Student: A tryptophan stands out on a strand of this site, in a bacterial cyclophilin TM1367-like domain-containing protein.

The target is: MPHPIRITVDKIEIDAQLSDTPAALALWEALPIERTVNTWGHEFYFDIGIRIENSAEASDIVEVGDIAYWPPGSALCIFFGRTPASQGQEIRAASPVTVLGTLIDTPTDKLRRVRTGTSIRIESKDIILRDSF

The starting nanobody is: QVQLVESGGGLVQAGGSLRLSCAASGFTVSSADIHWYRQAPGKEREWVAAIGGGGGRTHYADSVKGRFTISRDNAKNTVYLQMNSLKPEDTAVYYCNVALDITPDDFENYWGQGTQVTVSA

In silico complex, binder last:
């Protein structure tokens, strides 16, 4: 069962889905998360403060819109284009990552303009709902 | 002109230490993420360590964690890789790397020439 989330960075709102894997559930259970991004080519990354074990299917090759976990930094990564590790048109992480989900629609032009230090918030779409009673 | 020059490689016995330097020109090392990679003969390039711009957060591949330390000297515009408890498996050409924004929408990737590290049994 996919888990719908909302990502907000520099007032850009992006819908995404986390997968049902144990790794993705670990992130889901930690939401909401608010951090500042670091950029590395066309990738955001930031420490999320949780330990997630890389899966046997971990890979350094990913696709546009992938949301992944990078163990060396305990980091969540969001890919929207080539990185310094890429060759040609591939999208490559610095070292193997575990994909946790994907963006529904990736606004690459807008994301490329976001700078290091920009706030990012990740939250459940269902939990964005009310605590207004 | 952006340039990275590695130095400090050499031949060392297992258990020994080396310090690699990556001297940068054409940009300020504290403003960007600097990475070390290595490539052994017949293998794909492998990420080793990184130091982040600004606050200088450091990250390491599992294979070197606890043995290698990346650091930065802003006054010398230089990044270092201190390699301790070296193993024959660490034998490789070591490269430093930076990606710098060239437009709001794109970046350019710069690599040094590499420095050879050879660890004998």
């Amino acid at each position: 069962m996919p888990h719908p989330i909302r990502i907000t960075v520099d007032k850009i709102e992006i819908d995404a889905q986390l997968s049902d894997t144990p790794a993705a559930l670990a992130l889901w259970e930690a939401l909401p998360i608010e951090r500042t991004v670091n950029t590395w080519g066309h990738e955001f990354y930031f420490d999320i403060g949780i330990r997630i074990e890389n899966s046997a299917e971990a890979s350094d090759i990913v696709e546009v819109g992938d949301i992944a976990y990078w163990p060396p930094g305990s980091a969540l990564c969001i890919f929207f284009g080539r990185t310094p590790a890429s060759q040609g048109q591939e999208i490559r992480a610095a070292s193997p990552v575990t994909v946790l989900g994907t963006l529904i629609d990736t606004p690459t032009d807008k994301l490329r303009r976001v700078r290091t230090g920009t706030s990012i918030r990740i939250e459940s779409k269902d939990i964005i709902l009310r605590d207004s009673f | 002109q952006v340039q990275l020059v590695e130095s400090g490689g050499g031949l060392v016995q297992a258990g020994g230490s080396l310090r690699l330097s990556c001297a940068a020109s054409g940009f300020t090392v504290s403003s960007a993420d600097i990475h070390w990679y290595r490539q052994a003969p017949g293998k794909e390039r492998e990420w080793v360590a990184a130091i982040g711009g600004g606050g200088g957060r450091t990250h390491y591949a599992d294979s070197v964690k606890g043995r290698f330390t990346i650091s930065r000297d802003n006054a010398k515009n230089t990044v270092y890789l201190q390699m301790n408890s070296l193993k024959p498996e660490d034998t490789a050409v070591y490269y430093c790397n930076v990606a710098l924004d060239i437009t709001p929408d794109d970046f350019e990737n710069y690599w040094g020439q590499g420095t050879q590290v050879t660890v004998s049994a």

How should I read the swaps?

Tutor: The structures are modeled, so every effect on binding is a prediction, not a measurement. Each variant is compared with the baseline, the best design so far. Numbering runs sequentially along each chain, and swaps are always in the binder.

Student: Does H35->E in CDR1 help or hurt?

Tutor: It is predicted to hurt. Both histidine and glutamate lie against target W40 and hydrogen-bond to it, so the contacts don't explain the loss. H35 stays.

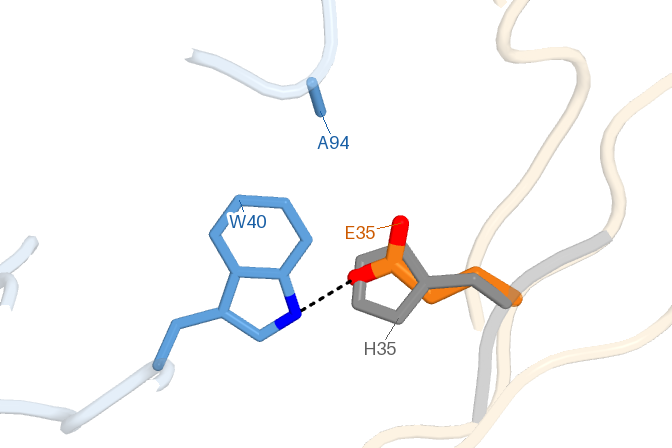
H35->E beside target W40 and A94, with the old side chain gray, the new one orange and target residues blue. Dashes in these pictures mark polar contacts in a single prediction; the text counts only contacts that most of the models share.

Student: Is binding preserved, improved or reduced after P104->M in CDR3?

Tutor: Preserved, in the model. Proline grazes target R112 and R113, while methionine makes a backbone hydrogen bond with R115 to no clear benefit. The baseline keeps proline.

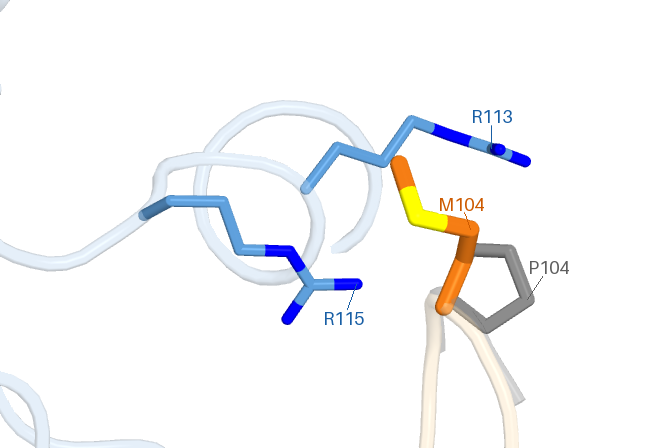
P104->M near target R113 and R115.

Student: True or false: N109->A in CDR3 changes binding very little.

Tutor: False; predicted binding improves. Asparagine rests on target P84 and hydrogen-bonds to its backbone. Alanine keeps only the packing, so a small nonpolar group may suit that ring better. A109 joins the baseline.

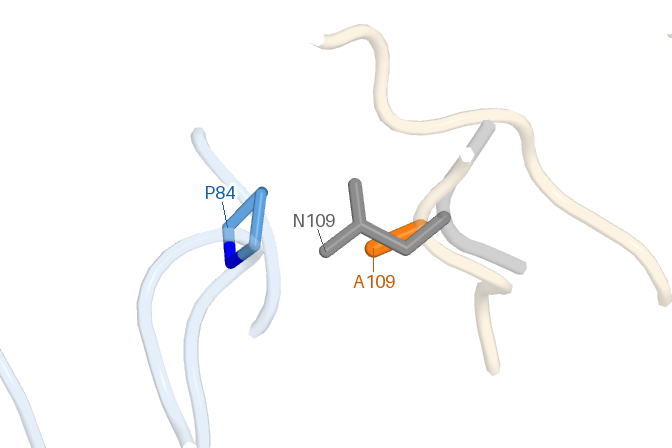
N109->A beside target P84.

Student: Does D105->E in CDR3 help or hurt?

Tutor: Neither, by prediction. Both acids form a salt bridge with target R113. Glutamate trades packing against R112 for a backbone hydrogen bond with H42. D105 stays.

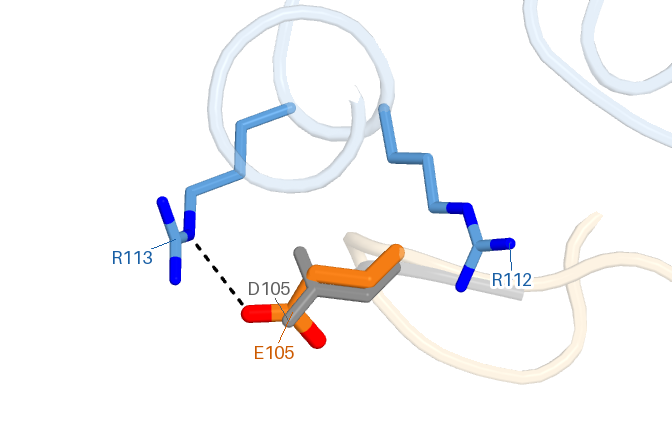
D105->E near target R112 and R113.

Student: Is binding preserved, improved or reduced with D33->T in CDR1 plus P104->I?

Tutor: Greatly reduced, the model says. Threonine loses aspartate's hydrogen bond to target Y45, while isoleucine gains a backbone bond with R115. Methionine made that same bond harmlessly, which casts suspicion on position 33, though neither swap is isolated. Both are dropped.

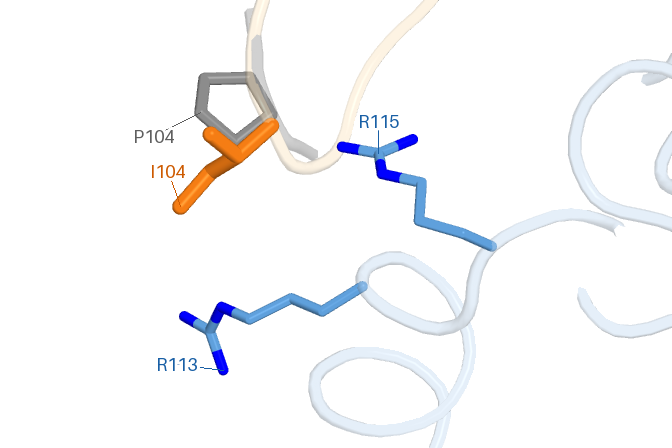
P104->I near target R113 and R115.

Student: True or false: A99->V with P104->Q, both in CDR3, makes little difference.

Tutor: False; computed binding deteriorates sharply. Valine still meets target P84, and glutamine only skims the nearby arginines. Binder D106 loses its salt bridge to target R82, although binder E44 gains one to R92. The bulkier valine may shift the loop. The baseline stands.

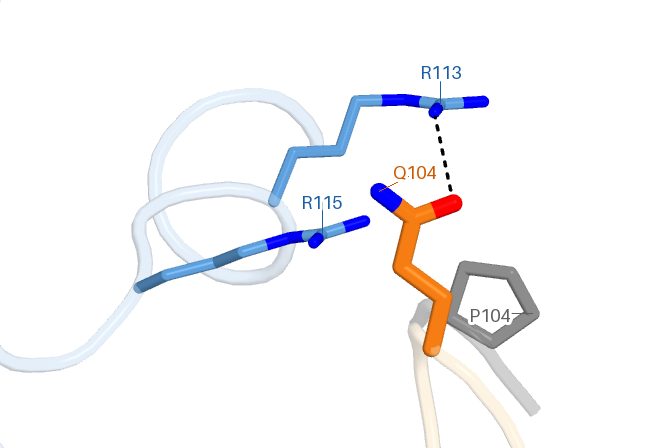
P104->Q near target R113 and R115.

Student: Does F107->T in CDR3 help or hurt?

Tutor: It hurts badly in the prediction. Phenylalanine nestles against target G41, H42, R82, T83 and P84, with a backbone hydrogen bond to R82. With threonine, the nanobody docks differently and this position bonds to target R112. The ring probably anchors the pose, and it stays.

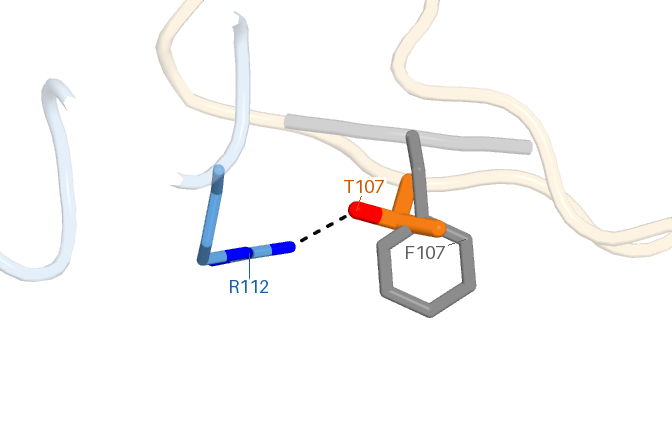
F107->T near target R112, with the old binder laid onto the new pose.

Student: Is binding preserved, improved or reduced after G52->V in CDR2 and P104->D?

Tutor: Improved, as modeled, and both enter the baseline. Valine brushes target N38 and Y45, where glycine had no lasting contact. Aspartate lightly touches target R112, R113 and R115, whose positive charge may attract it. Either swap could be responsible.

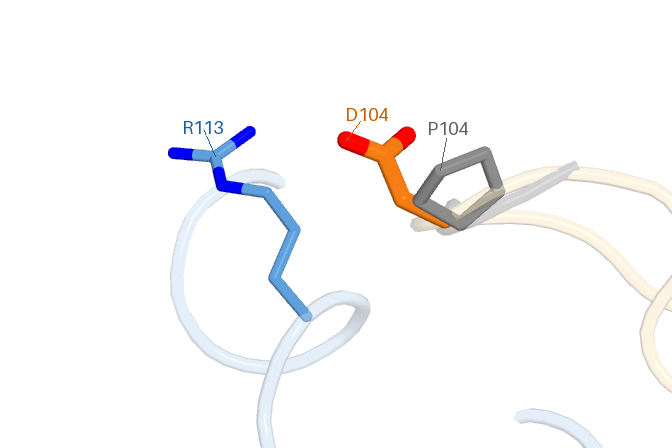
P104->D near target R113.

Student: True or false: D104->V with F107->L leaves binding much the same.

Tutor: False; predicted binding falls steeply, and neither is kept. Valine packs against target R112 and R113 but removes a negative charge. Leucine keeps much of phenylalanine's packing, yet loses target P84 and the backbone bond to R82. Binder D105 also loses its bond to target H42 and nears the like-charged target D109. Both swaps may contribute.

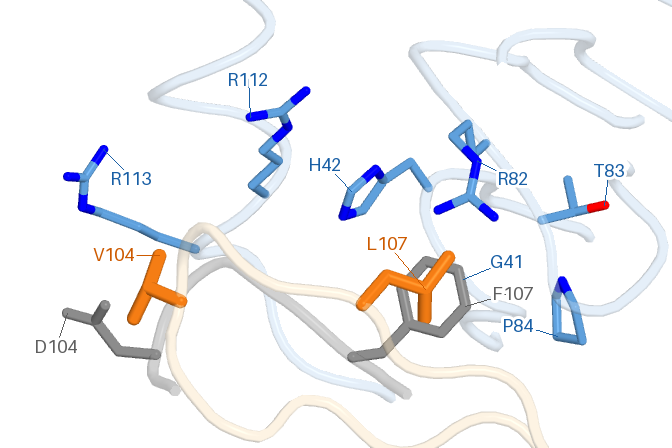
F107->L and D104->V among target G41, H42, R82, T83, P84, R112 and R113.

Student: Does V52->N with L100->V in CDR3 help or hurt?

Tutor: Neither, according to the model. Asparagine grazes target Y45 but no longer N38, and position 100 has no consistent partner either way. Binder N97 gains a hydrogen bond to the target's P84 backbone without evident benefit. The baseline is unchanged.

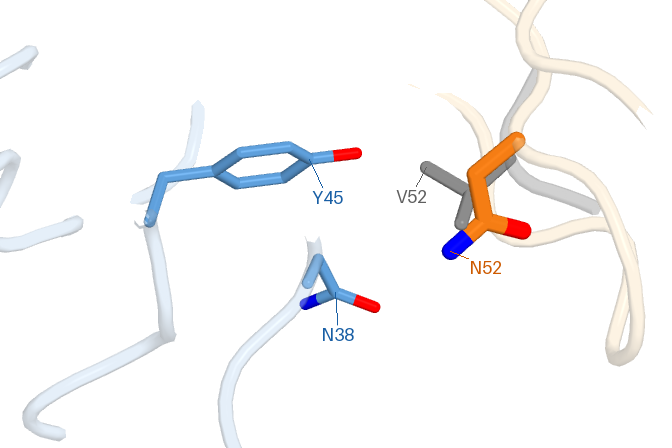
V52->N near target N38 and Y45.

Student: Is binding preserved, improved or reduced following A99->G and D101->Y in CDR3?

Tutor: The prediction is improved binding, so both carry forward. Where aspartate had no stable contact, tyrosine hydrogen-bonds to target T39 and the backbone of W40 and G41, and lies against G41. Glycine eases away from target P84, perhaps letting its neighbors settle: binder D33 now presses on W40, while binder Y37 and N97 bond to the backbones of A94 and P84, respectively. The credit can't be divided.

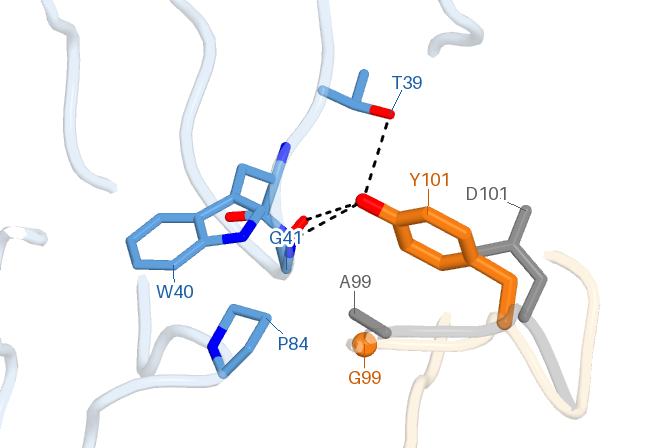
D101->Y and A99->G beside target T39, W40, G41 and P84.

Student: True or false: N97->D with G99->D, in CDR3, has little effect.

Tutor: False; modeled binding deteriorates. D97 loses the bond to the target's P84 backbone, plausibly because aspartate lacks asparagine's donor group. D99 reaches target P84 and bonds to the G41 backbone, but binder D33, Y37 and H59 lose contacts. Neither swap is kept.

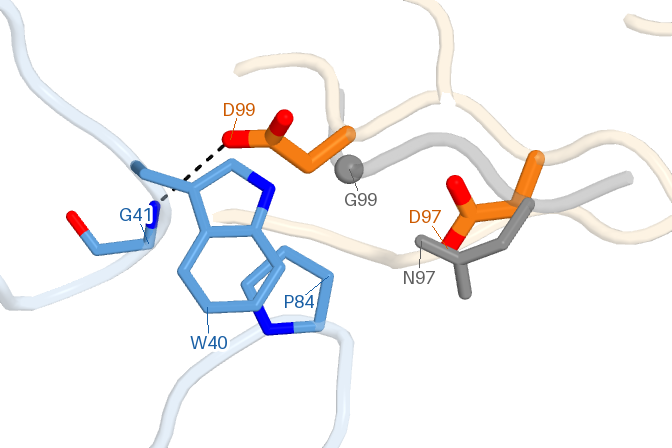
G99->D and N97->D near target W40, G41 and P84.

Student: Does D33->L with D105->K help or hurt?

Tutor: It is expected to hurt. Leucine lies against target W40 and Y45 but cannot supply the hydrogen bond to Y45. Lysine replaces the salt bridge to target R113 with likely repulsion, and binder D106 loses its bridge to R82. Both aspartates stay.

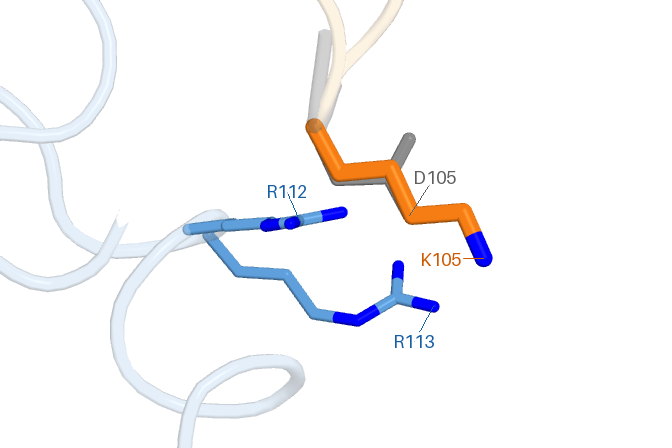
D105->K near target R112 and R113.

Student: Is binding preserved, improved or reduced with D33->R and N97->L?

Tutor: Reduced, by prediction. Arginine still touches target W40 and bonds to Y45, but binder H35 loses its hydrogen bond to W40, perhaps through crowding. Leucine meets target P84 without asparagine's hydrogen bond. The baseline holds.

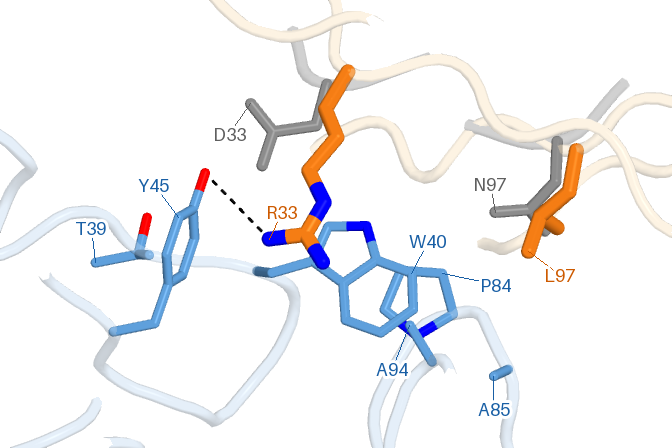
D33->R and N97->L among target residues including W40, Y45 and P84.

Student: True or false: N97->S with F107->G hardly changes binding.

Tutor: False; computed binding is far weaker. Serine loses hold of target P84, and glycine leaves only faint contact with H42 and R82 where the ring sat. Binder Y37, H59 and Y101 also lose hydrogen bonds. This fits an anchoring role for F107, though serine may share the blame. Both swaps are dropped.

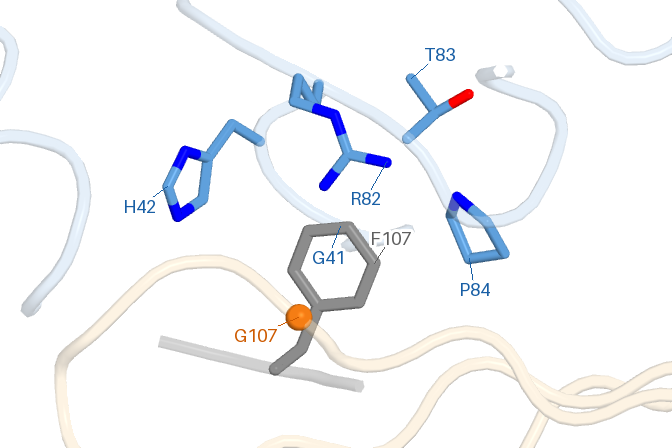
F107->G beside target G41, H42, R82, T83 and P84.

Student: Does G99->A with Y101->H help or hurt?

Tutor: It hurts in the model, so neither is adopted. Histidine rests on target R115, giving up tyrosine's bonds to T39, W40 and G41. Alanine regains packing against target P84, but the binder D33, Y37 and N97 contacts that arrived with G99 and Y101 disappear.

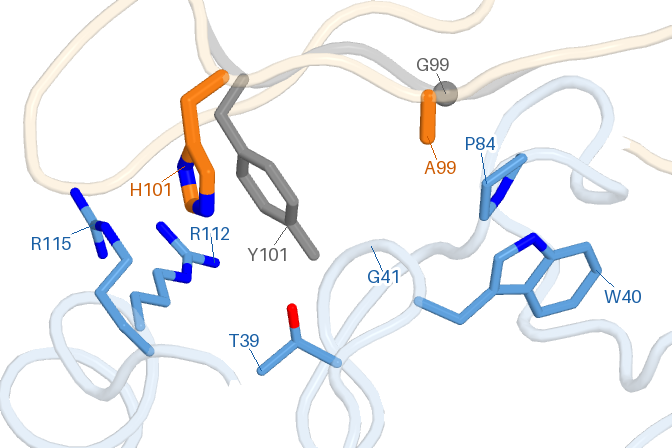
Y101->H and G99->A among target T39, W40, G41, P84, R112 and R115.

Student: Which design comes out best?

Tutor: The one carrying G52->V, A99->G, D101->Y, P104->D and N109->A. It is predicted to bind far better than the start, with a confidently modeled interface.

Its sequence is: QVQLVESGGGLVQAGGSLRLSCAASGFTVSSADIHWYRQAPGKEREWVAAIVGGGGRTHYADSVKGRFTISRDNAKNTVYLQMNSLKPEDTAVYYCNVGLYITDDDFEAYWGQGTQVTVSA

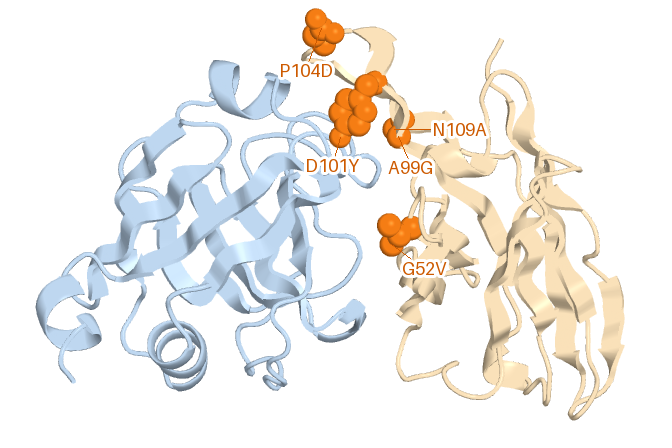
The final complex, with the target pale blue, the binder pale orange and side chains that differ from the start as orange spheres.

Student: So what does this target want from a binder?

Tutor: The predictions favor phenylalanine at 107, set between the target's G41–H42 and R82–P84 loops, and tyrosine at 101, paired with glycine at 99, to bond along target T39–G41. Beside target P84, they favor a small alanine at 109 and a hydrogen-bonding asparagine at 97.

Acids appear to suit the target's arginines: in the final model, binder D104, D105 and D106 pair with R115, R113 and R82, respectively, and glutamate is tolerated at 105. Binder D33 and H35 supply hydrogen bonds to target Y45 and W40. Binder W47 and H59, never varied, cover target W70 and P72.

The predictions argue most strongly against shrinking F107, and also against glutamate at 35. On the less certain evidence of paired swaps, they disfavor bulk at 99, a positive charge at 105, and replacing D33, N97 or Y101.